# Nanobody design against a helical site on a peptidase M48 protein

The site posed a problem of mixed chemistry. Its helices and neighboring loops placed greasy side chains among glutamates, lysines and other polar groups, so a binder had to cover nonpolar surface without stranding charges away from water. The target was a peptidase M48 domain-containing protein from an Acidobacteriota bacterium, possibly a single domain of it, and the binder was a 125-residue nanobody. All structures and binding effects here were computed, and experiments might show something different.

Target sequence: MNRKIFPICLPFFLALTAAAAQSAQAPLPDEAQTIQAIADEFAARLEIAAQVSVQVVDQDKRLVSVRRSQERKDLFLLCFDHNFLTALSDEEMRAAIAHEFGHIWIFTHHPFLQTEALANRTAMQLVSQESLEKIYEKVVQFGGKKQELRSD

Starting nanobody: EVQLVESGGGLVQPGGSLRLSCAASGFTFSGLPIAWFRQAPGKEREGVSGIILVNGNTYYADSVKGRFTISSDNAKNTVYLQMNSLRPEDTAVYYCARGWAFGEGLLNPEEMDYWGKGTLVTVSS

Residues are numbered sequentially along each chain, not by an antibody scheme. Each variant was built on the best design so far, called the reference, and compared with it. Every variant carried two binder substitutions, so neither could be judged alone.

In the starting model, the binder's CDR3 loop supplied Trp100 and Phe102, which both lay against target Tyr136, with Arg98 and Glu111 making polar contacts on either side. CDR1 reached target Glu133 and Tyr136, and CDR2 met target Val140 and Lys145.

## 1. F27L and R98H

F27L in CDR1 with R98H in CDR3 was predicted to impair binding. Binder Arg98 had formed a salt bridge with target Glu133, which Phe27 only grazed, and neither replacement kept a steady contact. Histidine is shorter than arginine and mostly uncharged, so probably made a poor partner for the carboxylate. Binder Asp113 gained a salt bridge to target Arg121, but Trp100 lost its packing on target Glu116 and Ala117.

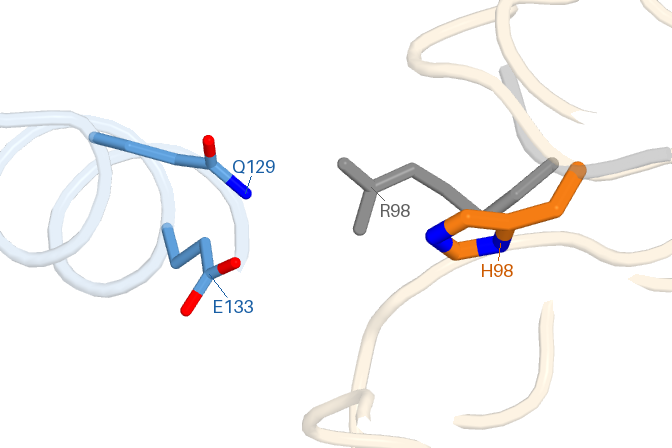
R98H beside target Gln129 and Glu133, with the old side chain in gray, the new one in orange and target residues in blue. In every panel, a dashed line is a polar contact in that particular model; only those that persist from model to model count as bonds in the text.

## 2. F102N and E111I

With F102N and E111I, both in CDR3, predicted binding was much weaker, and the complex could not be modelled reliably. Binder Phe102 had covered target Tyr136, Val140 and Glu148. Binder Glu111 had rested on target Thr115 and Glu116 while hydrogen-bonding to the backbone of Glu116 and Ala117. The variant put a small amide where a ring had packed, and a hydrocarbon where hydrogen bonds had formed; either mismatch could explain the result.

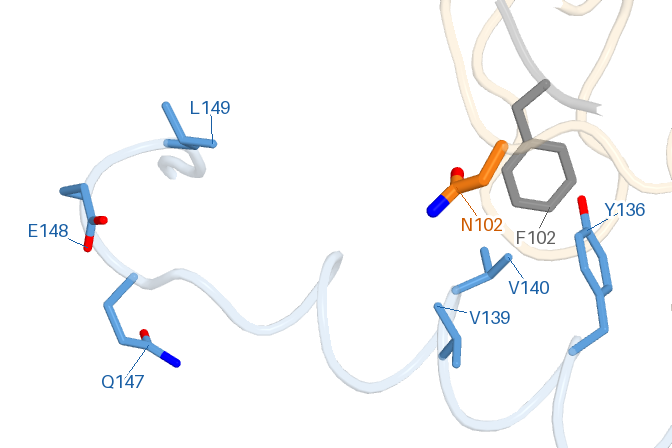
F102N among target Tyr136, Val139, Val140, Gln147, Glu148 and Leu149.

## 3. F27K and W100Y

The calculation strongly disfavored F27K with W100Y and gave no dependable pose. Binder Trp100 had spanned target Glu116, Ala117, Asn120, Met124, Gln129, Leu132 and Tyr136. Tyrosine is also aromatic, but its single ring may have been too small for that surface. The effect of the lysine at the edge of the interface could not be separated.

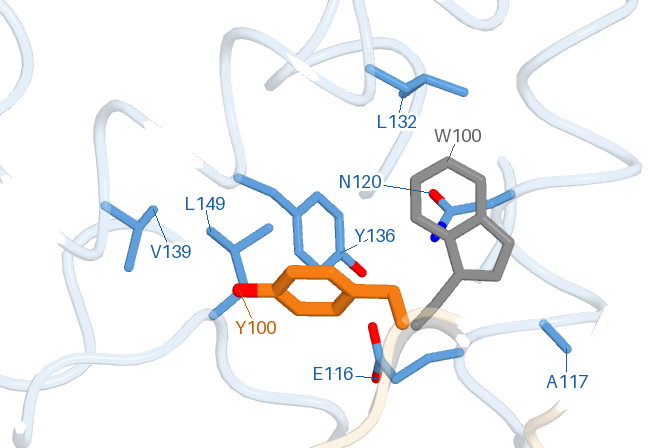
W100Y, overlaid on the earlier design's pose, near target Glu116, Asn120, Leu132 and Tyr136.

## 4. E111N and M112H

The neighboring CDR3 substitutions E111N and M112H ranked lower, with the binder's placement uncertain. Binder Met112 had made no steady target contact, whereas Glu111 had bonded to the backbone of target Glu116 and Ala117. Asparagine can accept hydrogen bonds, but may have lacked the reach and charge to hold those backbone groups.

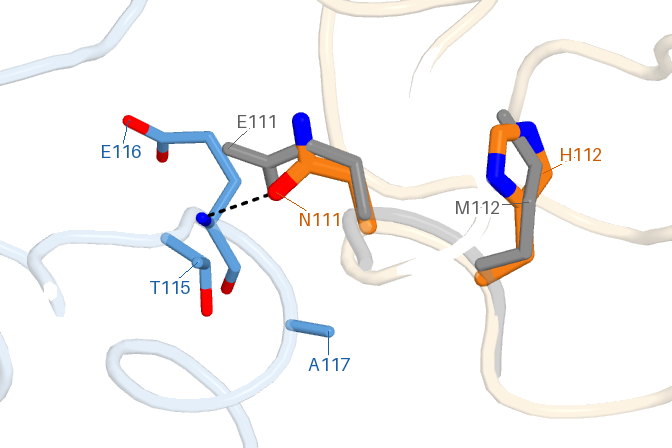
E111N and M112H beside target Thr115, Glu116 and Ala117.

## 5. V54D and R98W

V54D in CDR2 with R98W was predicted to impair binding severely, and no trustworthy pose emerged. Binder Val54 had packed on target Val140, so aspartate brought a charge to a nonpolar contact near target Glu137. Tryptophan at binder position 98 could not form the salt bridge to target Glu133. Both changes plausibly suited this acidic helix poorly.

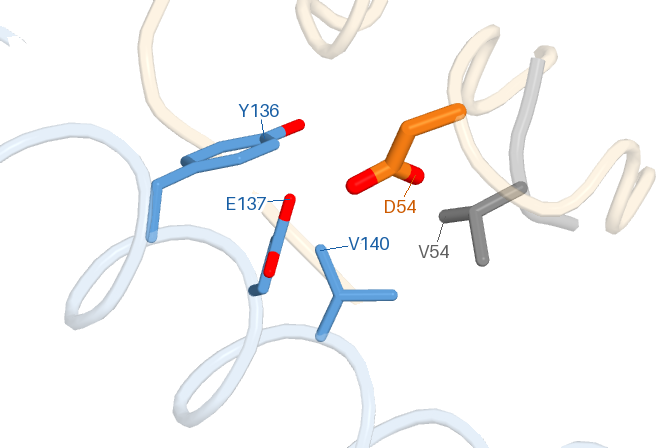
V54D near target Tyr136, Glu137 and Val140.

## 6. N57Y and W100N

The variant carrying N57Y and W100N ranked far lower and could not be placed with confidence. Binder Asn57, in CDR2, had hydrogen-bonded to the backbone of target Lys145, and tyrosine removed its amide. At binder position 100, asparagine offered little of the indole's flat surface, probably leaving target Met124, Leu132 and Tyr136 poorly covered.

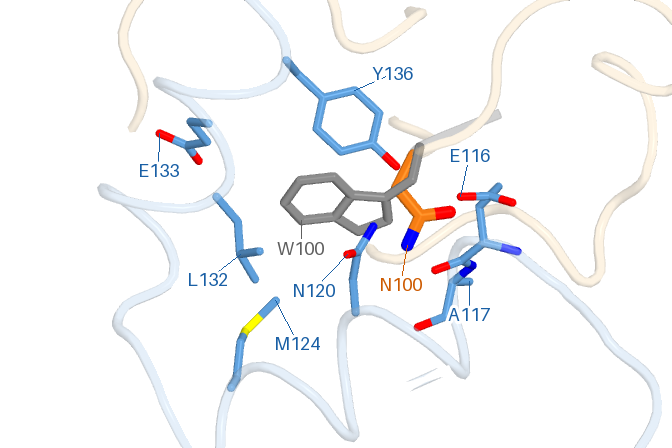
W100N, overlaid on the earlier design's pose, near target Asn120, Met124, Leu132 and Tyr136.

## 7. R98Y and W100F

Predicted binding was far weaker with R98Y and W100F, and the pose was unreliable. The pair removed the charge that had met target Glu133 and shrank the ring that had stretched from target Glu116 to Tyr136. Aromatic character alone seemed insufficient, although the lost arginine could also have been responsible.

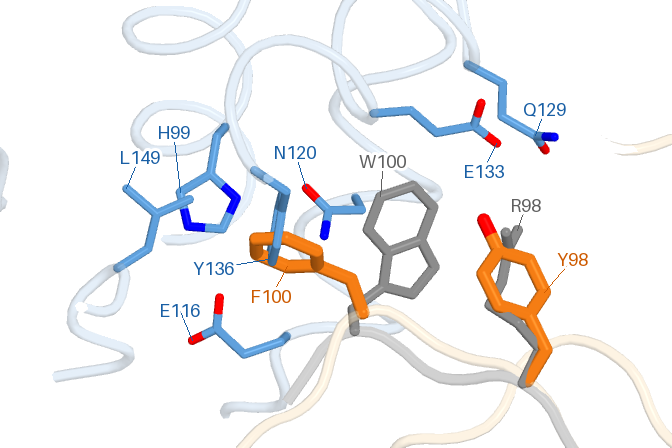
W100F and R98Y, overlaid on the earlier design's pose, near target Glu116, Asn120, Gln129, Glu133 and Tyr136.

## 8. L32Y and Y114F

L32Y in CDR1 with Y114F in CDR3 ranked about level with the reference and was not carried forward. Binder Leu32 had packed on target Glu133 and Tyr136; tyrosine kept the Glu133 packing and hydrogen-bonded to target Gln129 and Glu133. Binder Pro33 now met target Tyr136, but Arg98 lost its salt bridge, and position 114 lost a faint contact with target Gln129. Gains and losses apparently balanced.

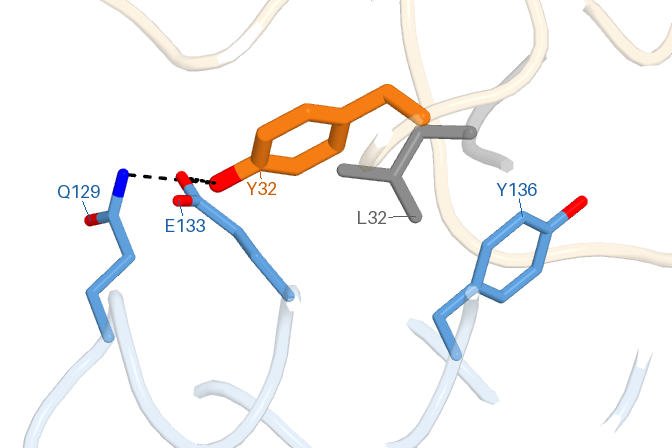
L32Y beside target Gln129, Glu133 and Tyr136.

## 9. F29Y and N108R

F29Y in CDR1 with N108R in CDR3 was predicted to improve binding, and the variant became the reference. Binder Phe29 had made no steady contact, but Tyr29 lay against target Glu130, Glu133, Lys134 and Glu137. A hydroxyl-bearing ring may suit such a patch, packing along the side chains' carbon stems while tolerating their charged tips. Binder position 108 had no steady contact before or after, though an indirect contribution remained possible.

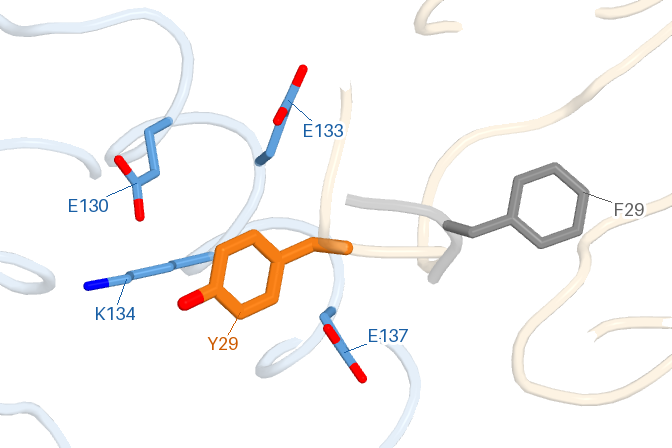
F29Y with target Glu130, Glu133, Lys134 and Glu137, the old binder overlaid on the new pose.

## 10. Y29P and Y114F

Y29P with Y114F left predicted binding essentially unchanged, so the reference stayed. Binder Pro29 lost the tyrosine's packing, and Phe114 lost the packing and hydrogen bond that Tyr114 had by then formed with target Gln129. The pose shifted, and the backbone of binder Trp100 gained a hydrogen bond to target Tyr136. That rearrangement may have compensated, but the contacts did not fully explain the tie.

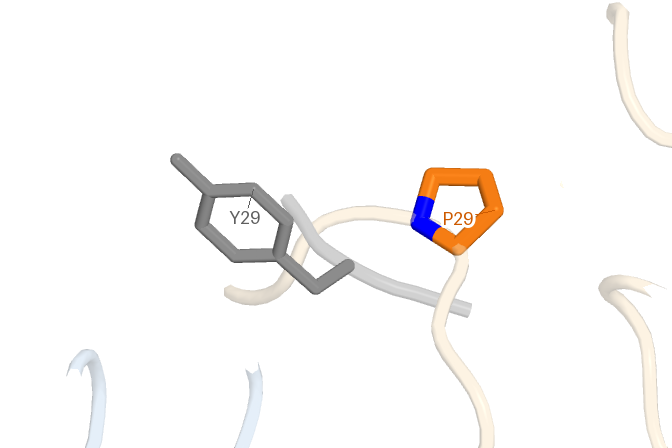
Y29P, with the old binder overlaid on the new pose and no target residue near enough to draw.

## 11. L32V and P109E

The calculation disfavored L32V with P109E. The shorter binder Val32 still touched target Glu133 but no longer reached Tyr136. Binder Tyr29 also lost most of its packing, while Thr28 gained hydrogen bonds to target Glu133, suggesting that CDR1 had resettled. Binder position 109 made no steady target contact, although replacing its proline might have loosened CDR3.

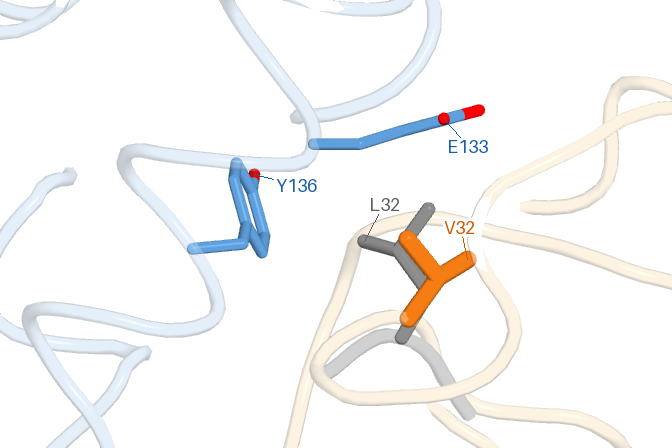
L32V next to target Glu133 and Tyr136.

## 12. S30R and G105E

Predicted binding was stronger with S30R in CDR1 and G105E in CDR3, and both passed into the new reference. Binder Ser30 had only brushed target Glu137, whereas Arg30 hydrogen-bonded to it through its own backbone. The added positive charge may have suited the acidic surroundings, but the arginine formed no salt bridge. Binder position 105 remained without steady contact, while Asp113 gained a salt bridge to target Arg121.

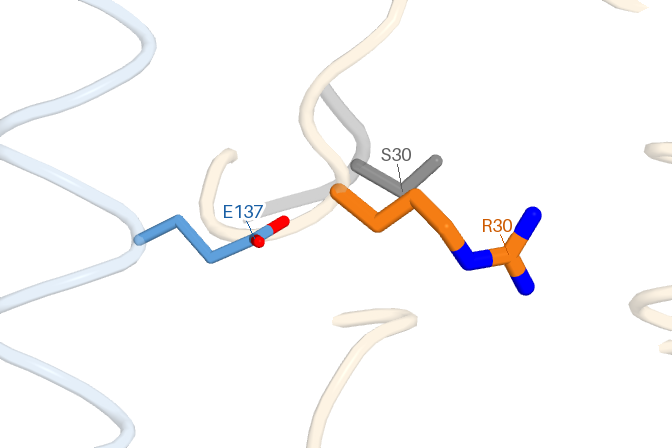
S30R beside target Glu137.

## 13. Y29F and N55S

Y29F with N55S in CDR2 ranked far below the reference. Without its hydroxyl, the binder's ring at position 29 lost its contacts with target Glu130, Glu133, Lys134 and Glu137, mirroring variant 9. Binder Ser55 touched target Lys145 in place of Val140, and Val54 lost target Gln141. The cost may therefore have come from both loops.

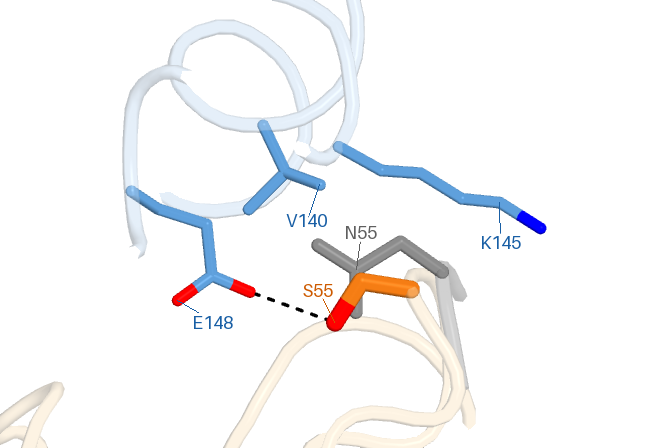
N55S near target Val140, Lys145 and Glu148.

## 14. L32W and F102A

L32W with F102A was strongly disfavored by the calculation, which found no convincing pose. Binder Leu32 and Phe102 had both packed on target Tyr136. Tryptophan may have crowded the leucine's space, while alanine left only a methyl group where a ring had also covered target Val140 and Glu148.

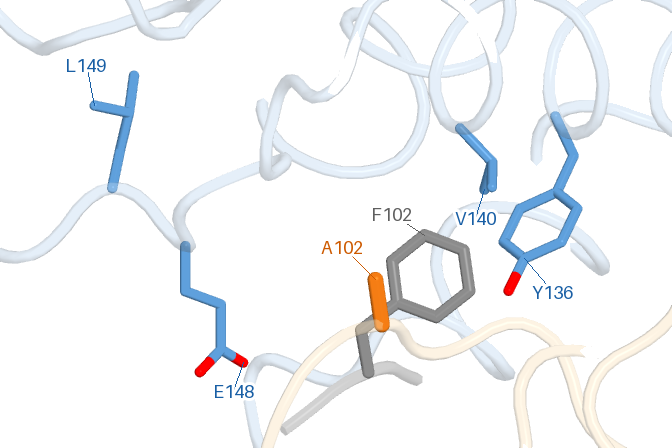
F102A with target Tyr136, Val140, Glu148 and Leu149.

## 15. L32G and L106I

L32G with L106I in CDR3 was predicted to impair binding greatly. Glycine removed the binder's packing at position 32 on target Glu133 and Tyr136, while position 106 had no steady contact in either form. The pose moved, binder Arg30 and Val54 lost target Glu137, and Tyr29 lost target Glu130. As in variant 11, a smaller residue at position 32 seemed to unsettle its neighbors.

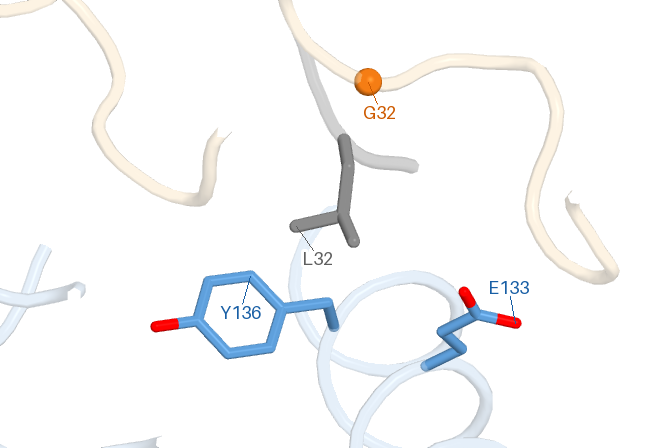
L32G beside target Glu133 and Tyr136.

## 16. Y29A and R98S

Y29A and R98S together made predicted binding much weaker. Binder Ala29 merely skimmed target Glu133 and Glu137, Ser98 lost the salt bridge to Glu133, and Arg30 lost its bond to Glu137. Binder Thr28 picked up contacts with target Glu130 and Glu133, evidently too little to compensate. Since variant 10 had tolerated losing the tyrosine, the missing arginine may have mattered considerably.

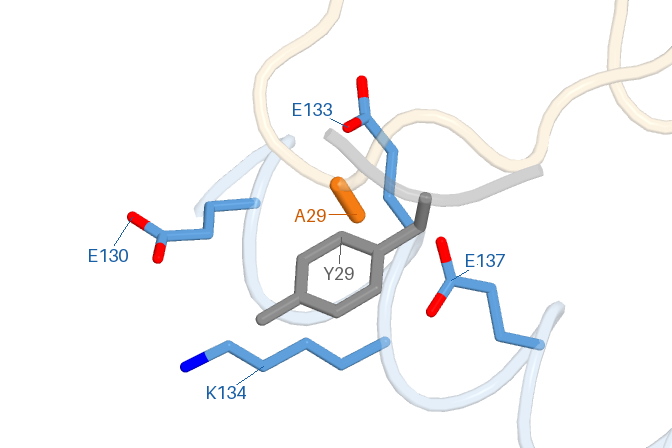
Y29A facing target Glu130, Glu133, Lys134 and Glu137.

## 17. W100N and D113N

The CDR3 pair W100N and D113N ranked much lower, with no credible placement on the target. It removed the binder's broad indole contact, which now included target Glu133, and neutralized the partner of target Arg121. Earlier references had lacked that salt bridge, so the tryptophan was the likelier cause.

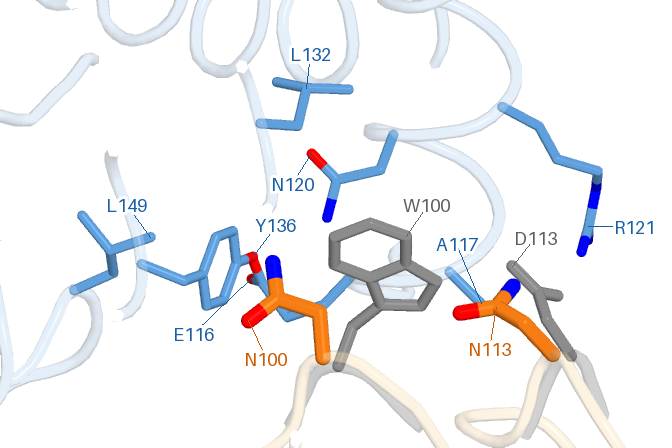
W100N and D113N, overlaid on the earlier design's pose, near target Asn120, Arg121, Leu132 and Tyr136.

## 18. Y29P and E105Q

Y29P with E105Q was predicted to impair binding. Proline again gave up the binder's packing on target Glu130, Glu133, Lys134 and Glu137, and position 105 remained without steady contact. Binder Arg30 and Val54 also lost target Glu137, and Trp100 lost target Gln129. The contrast with variant 10 suggested that proline's cost depended on the rest of the sequence.

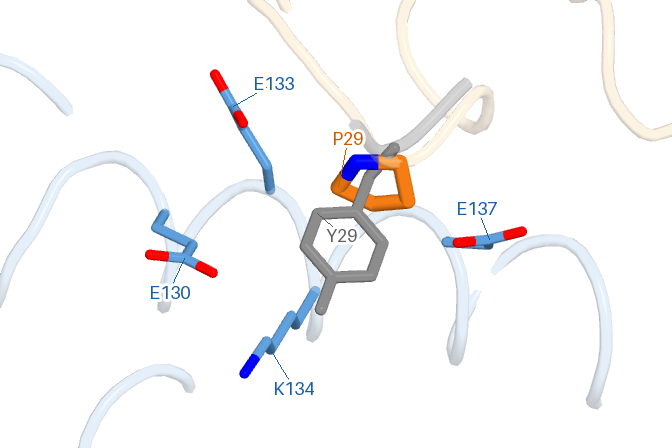
Y29P near target Glu130, Glu133, Lys134 and Glu137.

## The resulting design

Variant 12 was the best overall, carrying F29Y, S30R, G105E and N108R. It ranked far higher than the start, although its predicted interface was only moderately confident.

Final nanobody: EVQLVESGGGLVQPGGSLRLSCAASGFTYRGLPIAWFRQAPGKEREGVSGIILVNGNTYYADSVKGRFTISSDNAKNTVYLQMNSLRPEDTAVYYCARGWAFGEELLRPEEMDYWGKGTLVTVSS

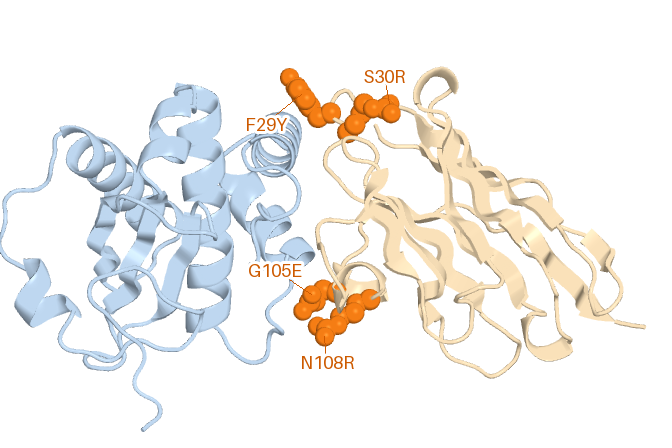
The final complex, with the target in pale blue, the binder in pale orange and side chains that differ from the start as orange spheres.

## What the predictions favor at this site

The predictions favored an aromatic core, with binder Trp100 spread from target Glu116 to Tyr136 and Phe102 over target Tyr136 and Val140. Around it they favored a positive Arg98 facing target Glu133, a long acidic Glu111 reaching the backbone of target Glu116 and Ala117, and a nonpolar Val54 against target Val140. Every variant replacing one of these ranked lower, always with another substitution present.

In CDR1, the calculation preferred Tyr29 on the charged helix face, although proline was tolerated in one setting. Binder position 32 suited leucine, with tyrosine a possible alternative. Arg30, Glu105 and Arg108 belonged to favored pairs, but their individual value was unresolved.

The changes to avoid, on these predictions, were smaller side chains at binder positions 32, 100 and 102, tryptophan at 32, an acid at 54, and loss of the charge at 98 or 111.